Target, the Sm domain-containing protein from Triparma laevis: MSELTEKKPESTEEPMKEDDTSLTPSKFLHTILGRPVSVSLSTSTEYKGILSCLDGYMNIAMEQCEEYEGGQLKSKFGDVFIRGNNVMYIATEKKMK

Starting nanobody, numbered sequentially rather than by an antibody scheme: QVQLVESGGGSVQAGGSLRLSCAASGYTFSTYASGWFRQAPGKEREGVAALNPVFGKTYYADSVKGRFTVSLDNAKNTVYLQMNSLKPEDTALYYCAAEGGGDVVNALRGGYDYWGQGTQVTVSA

Predicted structure:
């Protein structure tokens, strides 16, 4: 089971409706599958694309993948596989910033 | 120390079938991506098929969809490419490629760390 970063919670004790849904690891994975995501690797490279598969070891398959370095597009890859041991975090593109 | 050895190439008439094999030593396919690439004389190498066993996903170039099937036999540690309805345009040197310690594998474009020597497939009209 993988868990995205928890940088957000330190600021609040909000009564949010998002807690109305059961937030199990498998439900969280369903929440982000098929969505635009950014995957950051330990090498400071970001990969942006549509998340098609994710497992508990953070192994990732993505579609329409683009490679970014320093915020600049470096390559367009298409369908990619990323091994989980190099993944630092996964974020949706609609998250803060 | 990783070796990939392709076999099963040969000559066949159009409409025929061949099955290519890629046997590995010093490497285990079971949780890593692998793929098949081909290069015809005077042309750039192109991805043909890829398999990611972690998710059970397979990918095919448009030119081979419905005719080629990639598969993995874990017990034999061997990846196969079943090629049916072969056309003269399929004539090429076919390579097996496998994921290593790299960060990202592009299923049909590359990023694989290990490559075989290739096996020739020749399809006559």
């Amino acid at each position: 089971m993988s868990e995205l970063t928890e940088k957000k919670p330190e600021s609040t004790e909000e009564p949010m409706k998002e807690d109305d849904t059961s937030l199990t690891p498998s439900k969280f994975l369903h929440t982000i599958l098929g969505r635009p995501v950014s995957v950051s690797l330990s090498t400071s490279t970001e990969y942006k694309g549509i998340l098609s598969c994710l497992d508990g070891y953070m192994n990732i398959a993505m579609e329409q993948c683009e490679e970014y370095e320093g915020g600049q597009l470096k390559s367009k890859f298409g369908d990619v596989f990323i091994r989980g041991n190099n993944v630092m975090y996964i974020a949706t593109e609609k998250k803060m910033k | 120390q990783v070796q990939l050895v392709e076999s099963g190439g040969g000559s066949v008439q159009a409409g025929g079938s061949l099955r290519l094999s890629c046997a590995a030593s010093g490497y285990t396919f079971s949780t890593y991506a692998s793929g098949w690439f081909r290069q015809a004389p005077g042309k750039e190498r192109e991805g043909v098929a890829a398999l990611n066993p972690v998710f059970g996903k397979t990918y095919y170039a448009d030119s081979v969809k419905g005719r080629f099937t990639v598969s993995l036999d874990n017990a034999k540690n061997t990846v196969y490419l079943q090629m049916n309805s072969l056309k003269p345009e399929d004539t090429a040197l076919y390579y097996c490629a496998a994921e290593g310690g790299g960060d990202v594998v592009n299923a049909l474009r590359g990023g694989y760390d290990y490559w075989g020597q290739g096996t020739q497939v020749t399809v006559s009209a």

All structures and binding outcomes described here come from computation, not from measurement.

## Mutant 1: K57F

K57F puts an aromatic ring in place of the binder's Lys57, a CDR2 residue that rests against target Cys53. The mutant is a poorer predicted binder than the starting nanobody, which remains the working design. It cannot be placed reliably on the target, so its contacts are unknown. A rigid ring may fit this spot less easily than a flexible lysine.

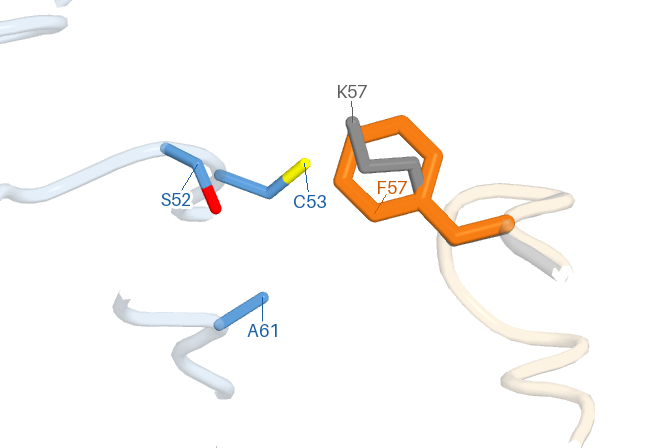
K57F overlaid on the earlier pose, with the old side chain in gray, the new one in orange, and target Ser52, Cys53 and Ala61 in blue. The close-ups each come from a single predicted structure, whose polar contacts are dashed; the text goes by what most predictions agree on, which may be fewer bonds.

## Mutant 2: V105Y and Y112L

Two CDR3 mutations come together, V105Y and Y112L. Binder Val105 lies against target Phe81 and shares a backbone hydrogen bond with it, while binder Tyr112 only grazes that residue. Predicted binding is greatly reduced, and both mutations are dropped. No dependable model of the complex emerges. A bulky tyrosine might disrupt the backbone pairing, but the two effects cannot be separated.

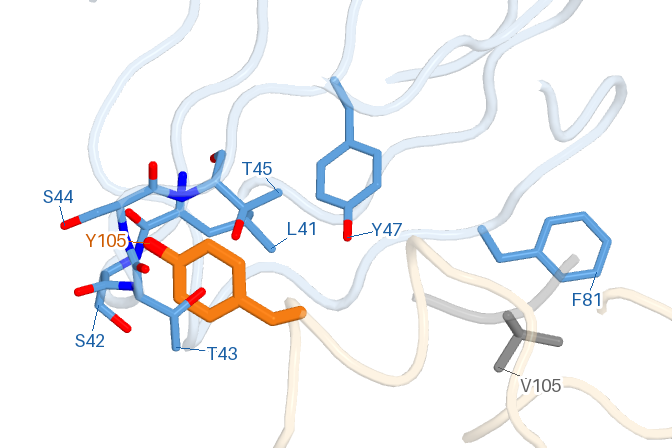
V105Y overlaid on the earlier pose, with target residues including Leu41, Tyr47 and Phe81.

## Mutant 3: Y59W

Y59W enlarges the CDR2 aromatic residue that contacts target Asp79 and Phe81. The predicted effect is negative, so the binder keeps Tyr59. How the mutant sits on the target is uncertain, though one possibility is that the double ring of tryptophan needs more room than this site offers.

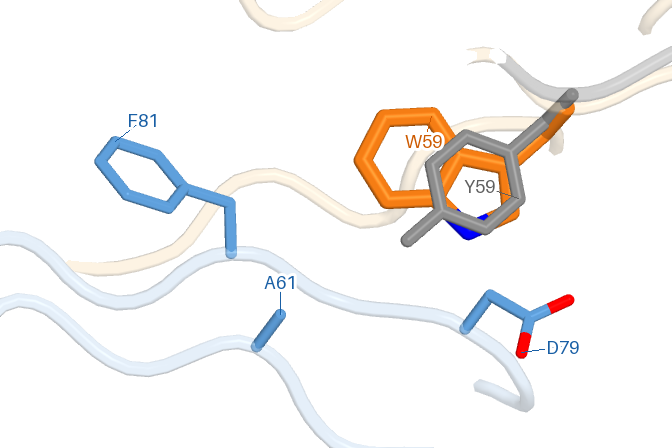
Y59W beside target Ala61, Asp79 and Phe81.

## Mutant 4: V104E

Binder Val104, in CDR3, nestles among target Tyr47, Val80 and Ile82, and V104E gives it a negative charge. This mutant is a far poorer predicted binder and is set aside. Its binding geometry is unresolved. The likely cost is burying a carboxylate, which must shed water to enter this largely nonpolar patch.

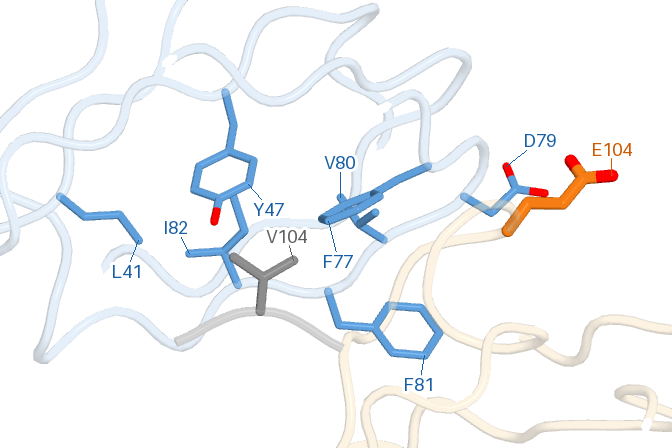
V104E overlaid on the earlier pose, among target residues including Tyr47, Val80 and Ile82.

## Mutant 5: V104K

V104K places a positive charge at the same position, where valine touches target Tyr47, Val80 and Ile82. Predicted binding is reduced, and the valine stays. Again there is no trustworthy pose. Since both charges are unfavorable, the patch probably prefers a compact hydrophobic group. The hydrocarbon stem of lysine may explain why it costs less than glutamate.

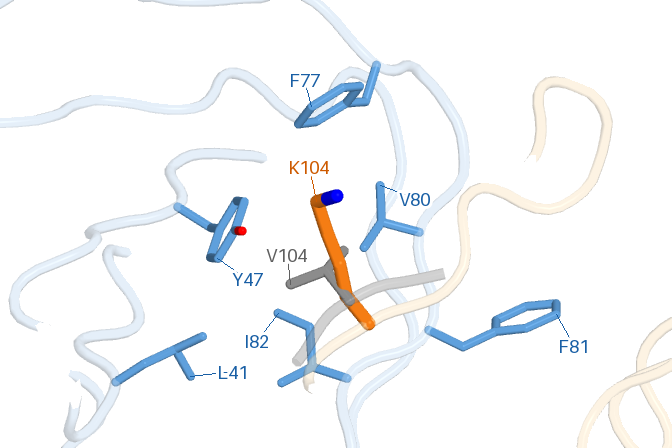
V104K among target residues including Tyr47, Val80 and Ile82.

## Mutant 6: V54N

V54N introduces an amide in CDR2, where the binder's valine only brushes target Asp55 and Asn59. Predicted binding is essentially unchanged, and the mutation is not adopted. The new asparagine hydrogen bonds to target Arg83, while binder Tyr32 loses its contact with that arginine. The gain and the loss may cancel.

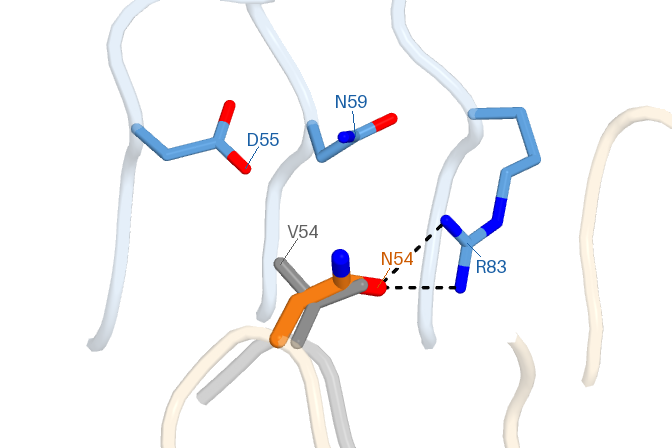
V54N with target Asp55, Asn59 and Arg83.

## Mutant 7: N106I

In CDR3, binder Asn106 leans on target Phe77 and hydrogen bonds to its backbone. N106I makes this side chain nonpolar. The predicted effect is positive, and the mutant becomes the working design. Ile106 gives up the hydrogen bond but touches both Phe77 and Val80 of the target. Covering these hydrophobic residues appears to be worth more than a polar bond that must compete with water.

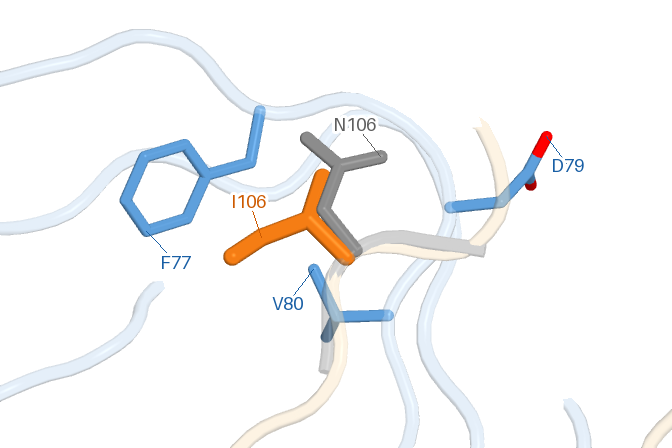
N106I with target Phe77, Asp79 and Val80.

## Mutant 8: Y32F

Y32F removes the hydroxyl from the CDR1 tyrosine that lies against target Arg83. The predicted effect is neutral relative to the N106I working design, which keeps its tyrosine. Phenylalanine makes the same contact with the arginine, suggesting that the hydroxyl contributes little.

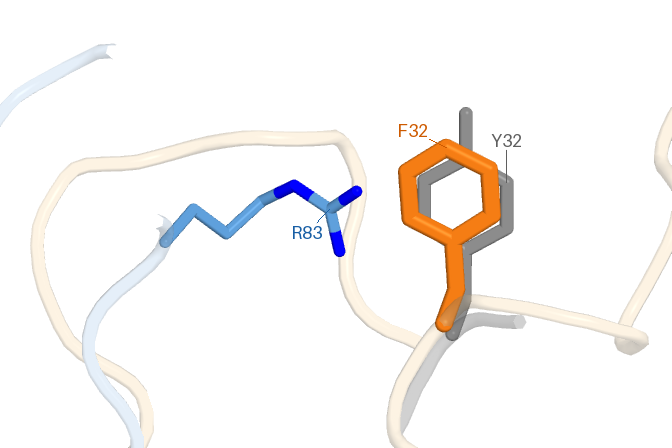
Y32F next to target Arg83.

## Mutant 9: V54L and Y59Q

V54L and Y59Q both alter CDR2. In the working design, binder Val54 now touches target Phe81, and binder Tyr59 touches target Asp79. Predicted binding is sharply reduced, so neither mutation is kept. The complex is too uncertain to supply explanatory contacts, and this pair alone does not show whether the larger leucine, the polar glutamine or their combination is responsible.

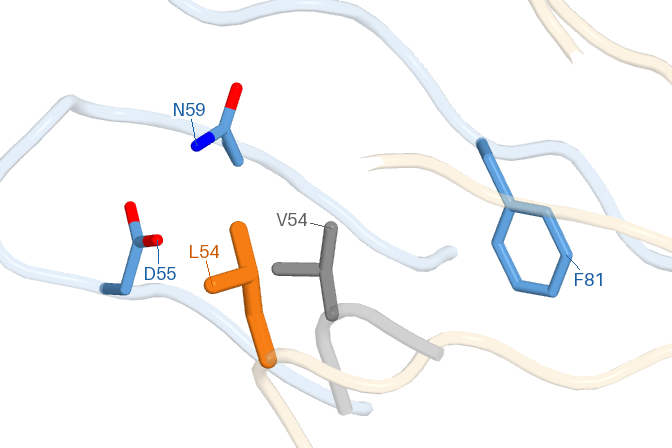
V54L from the double mutant, with target Asp55, Asn59 and Phe81.

## Mutant 10: F55L

Binder Phe55, in CDR2, covers a broad surface formed by target Cys53, Leu54, Asp55, Asn59, Ile60, Ala61 and Phe81. F55L trades its ring for a smaller aliphatic group. The result is a better predicted binder, and F55L joins N106I in the working design.

Leucine retains these contacts except for Phe81. Nearby, binder Lys57 leaves target Cys53, hydrogen bonds to target Ser52 and meets Phe81, while binder Tyr59 reaches target Glu63. Leucine may fit the surface more comfortably and let the loop settle around it.

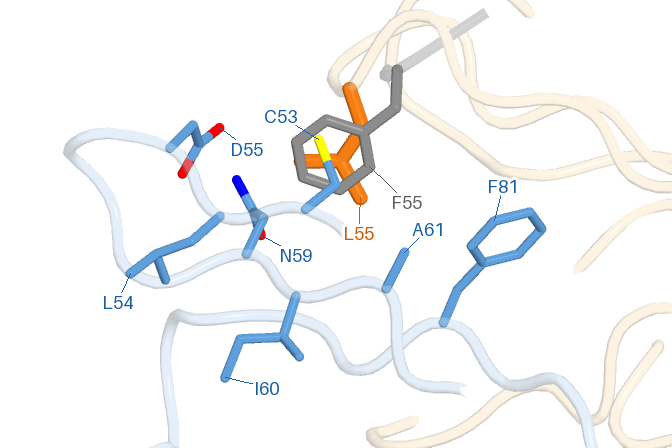
F55L against target Cys53, Leu54, Asp55, Asn59, Ile60, Ala61 and Phe81.

## Mutant 11: Y59S

Y59S removes the ring of binder Tyr59, which currently spans target Glu63, Asp79 and Phe81. Predicted binding stays about the same, and the working design retains tyrosine. Serine touches Asp79 and hydrogen bonds to it. Elsewhere, binder Lys57 loses its bond to target Ser52, and binder Asp103 and Val104 lose contact with target Leu41 and Val80, respectively. The new bond may offset these losses, and the ring seems dispensable.

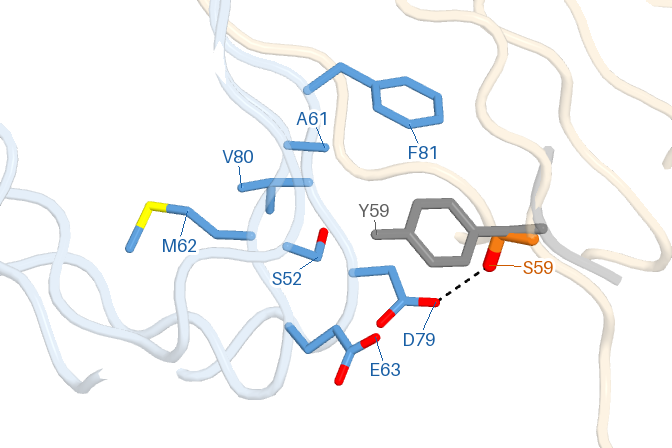
Y59S with target residues including Glu63, Asp79 and Phe81.

## Mutant 12: N52L

N52L replaces binder Asn52, a CDR2 residue in contact with target Phe81, with a hydrophobic side chain of similar size. The predicted effect is strongly negative, and the mutation is discarded. Leucine still touches Phe81, so the contacts do not explain the drop. Perhaps the flat, polar amide supports the loop's shape in a way that leucine cannot.

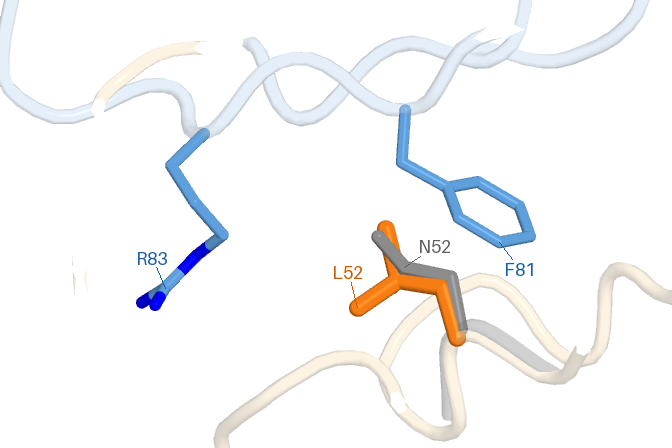
N52L near target Phe81 and Arg83, with the earlier binder overlaid on the new pose.

## Mutant 13: V54L

V54L now appears alone, at a point when binder Val54 only skims target Asp55 and Asn59. Predicted binding shows no real change, so valine stays. Leucine makes the same glancing contacts and probably buries little more surface. This points toward Y59Q or the combination as the problem in mutant 9, although the working design has since gained F55L.

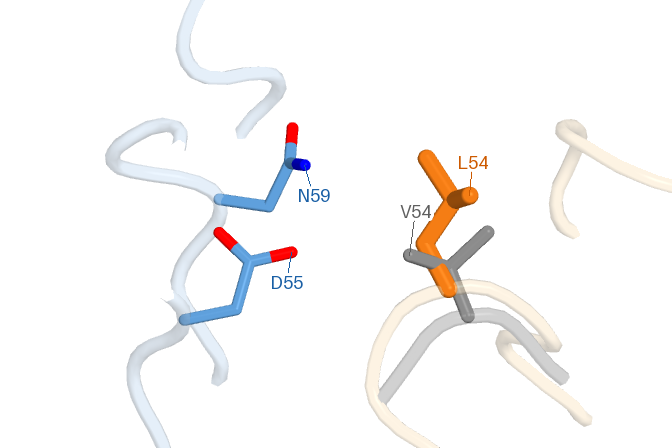
V54L with target Asp55 and Asn59.

## Mutant 14: Y32I and A33V

Y32I and A33V change neighboring CDR1 residues, of which Tyr32 contacts target Arg83 and Ala33 contacts target Phe81. Together they have a neutral predicted effect and are not carried forward.

Ile32 scarcely reaches the arginine, while Val33 stays on Phe81. In CDR2, binder Val54 gains target Asn59 and Phe81, and binder Leu55 exchanges target Leu54 for Phe81. Binder Lys57 loses its links to target Ser52 and Phe81. These shifts may roughly balance.

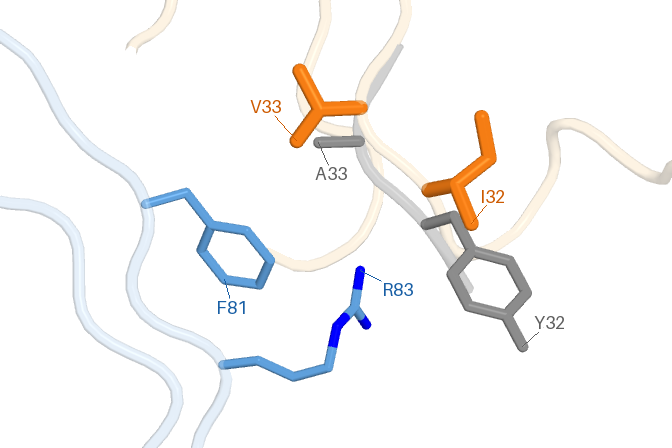
Y32I and A33V with target Phe81 and Arg83.

## Mutant 15: R109H

R109H shortens a CDR3 arginine that hydrogen bonds to the backbone of target Lys76 and Phe77. The mutant is a poorer predicted binder, and arginine is retained. Histidine makes neither bond and has only marginal contact with Phe77. It probably lacks the reach and the multiple donors that let arginine engage this stretch of backbone.

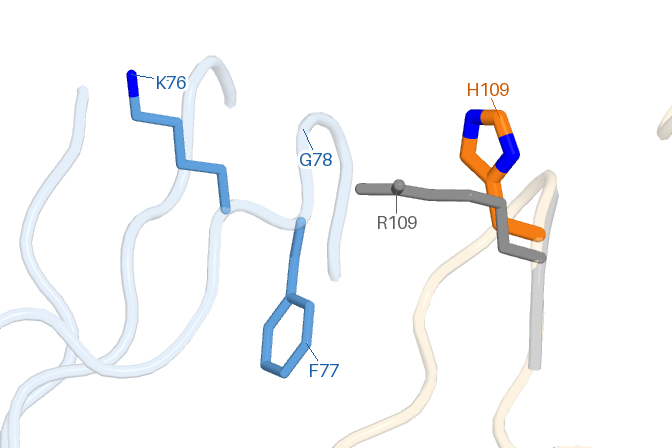
R109H beside target Lys76, Phe77 and Gly78.

## Mutant 16: A33V and A107I

A33V in CDR1 and A107I in CDR3 enlarge two alanines that touch target Phe81. Binder Ala107 also rests on target Asp79 and pairs with its backbone. Predicted binding is improved, and both mutations enter the working design.

Val33 remains on Phe81, while Ile107 preserves both interactions with Asp79 and contacts target Val80 instead of Phe81. Binder Val54 and Leu55 gain Phe81, and Val54 also meets target Asn59. Binder Thr31 loses a backbone hydrogen bond to target Arg83, and binder Lys57 parts from target Ser52 and Phe81. Fuller hydrophobic packing plausibly outweighs those losses. Neither mutation is tested alone, so the gain belongs to the pair.

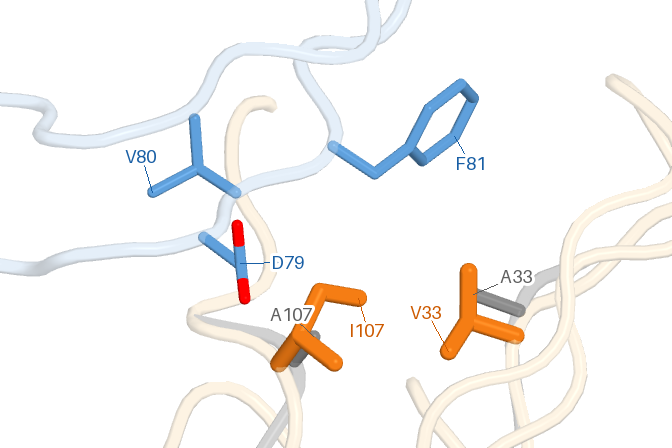
A33V and A107I with target Asp79, Val80 and Phe81.

## Mutant 17: Y32R

Y32R puts a positive charge where binder Tyr32 lies against target Arg83. Predicted binding is effectively unchanged, and the working design stays as it is. The two arginines sit close together, while binder Gly101 gains a backbone hydrogen bond to Arg83. That bond, or exposure to solvent, may soften the expected repulsion.

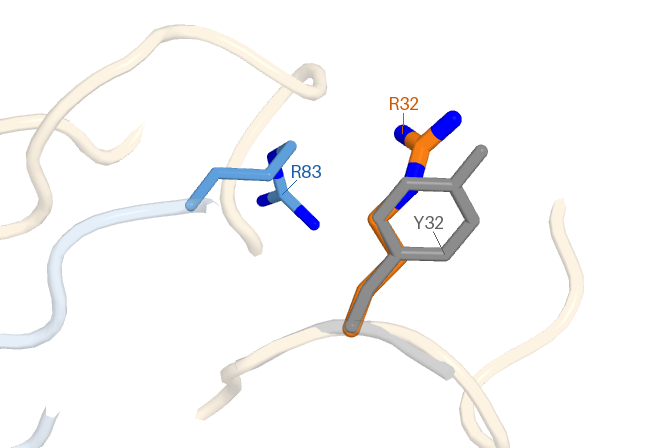
Y32R next to target Arg83.

## Mutant 18: L55P

L55P introduces proline where binder Leu55 contacts target Cys53, Asp55, Asn59, Ile60, Ala61 and Phe81. This gives a much poorer predicted binder, so leucine stays. Proline manages only a faint contact with Cys53. Binder Asn52 and Val54 both lose Phe81, and Val54 also loses Asn59, although binder Ile106 regains target Val80. Proline is probably too short to cover the patch, and its constrained backbone may distort CDR2.

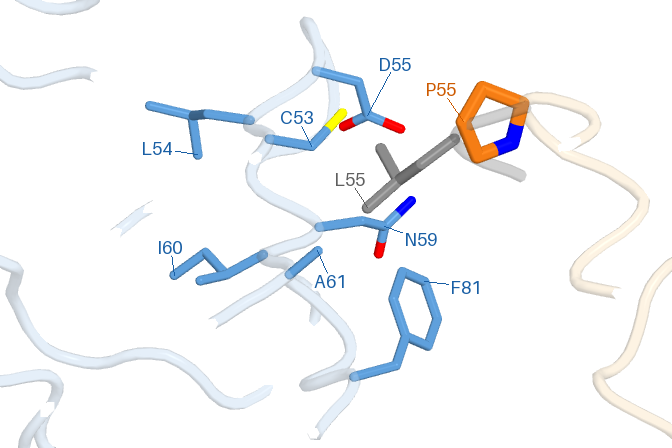
L55P with target residues including Cys53, Asn59, Ala61 and Phe81.

## What the target wants from a binder

The best design overall carries A33V, F55L, N106I and A107I. It is a far better predicted binder than the starting nanobody, and its interface is modelled with confidence.

Final sequence: QVQLVESGGGSVQAGGSLRLSCAASGYTFSTYVSGWFRQAPGKEREGVAALNPVLGKTYYADSVKGRFTVSLDNAKNTVYLQMNSLKPEDTALYYCAAEGGGDVVIILRGGYDYWGQGTQVTVSA

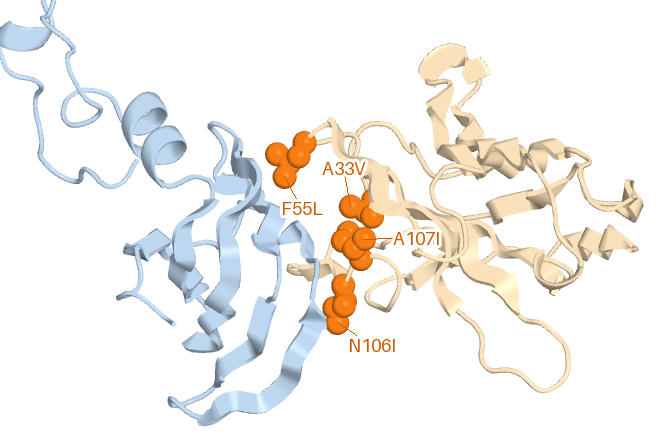
The final complex, with the target in pale blue, the binder in pale orange and the side chains that differ from the start as orange spheres.

The predictions favor a CDR3 that pairs with the target strand around Phe81, through backbone hydrogen bonds from binder Val105 to target Phe81 and from binder Ile107 to target Asp79. Branched hydrophobic side chains suit this segment: binder Val104 sits among target Tyr47, Val80 and Ile82, binder Ile106 on Phe77, and binder Ile107 on Val80. Polar contacts flank it. Binder Arg109 reaches the backbone of target Phe77, and the untested binder residues Glu99 and Asp103 form a salt bridge to target Arg83 and a hydrogen bond to target Asn86, respectively.

In the other binder loops, the predictions favor leucine at 55 for the surface around target Cys53 and Ala61, and asparagine at 52 beside target Phe81. Valine at 33 also meets that ring and is favored together with Ile107. Binder positions 32 and 54 tolerate several side chains, and 59 accepts serine as well as tyrosine.

The changes to avoid for predicted binding are a charge at binder position 104, proline at 55, leucine at 52, histidine at 109, phenylalanine at 57 and tryptophan at 59, along with the pairs V105Y/Y112L and V54L/Y59Q. Added hydrophobicity seems to help only where its shape fits the target's nonpolar surface.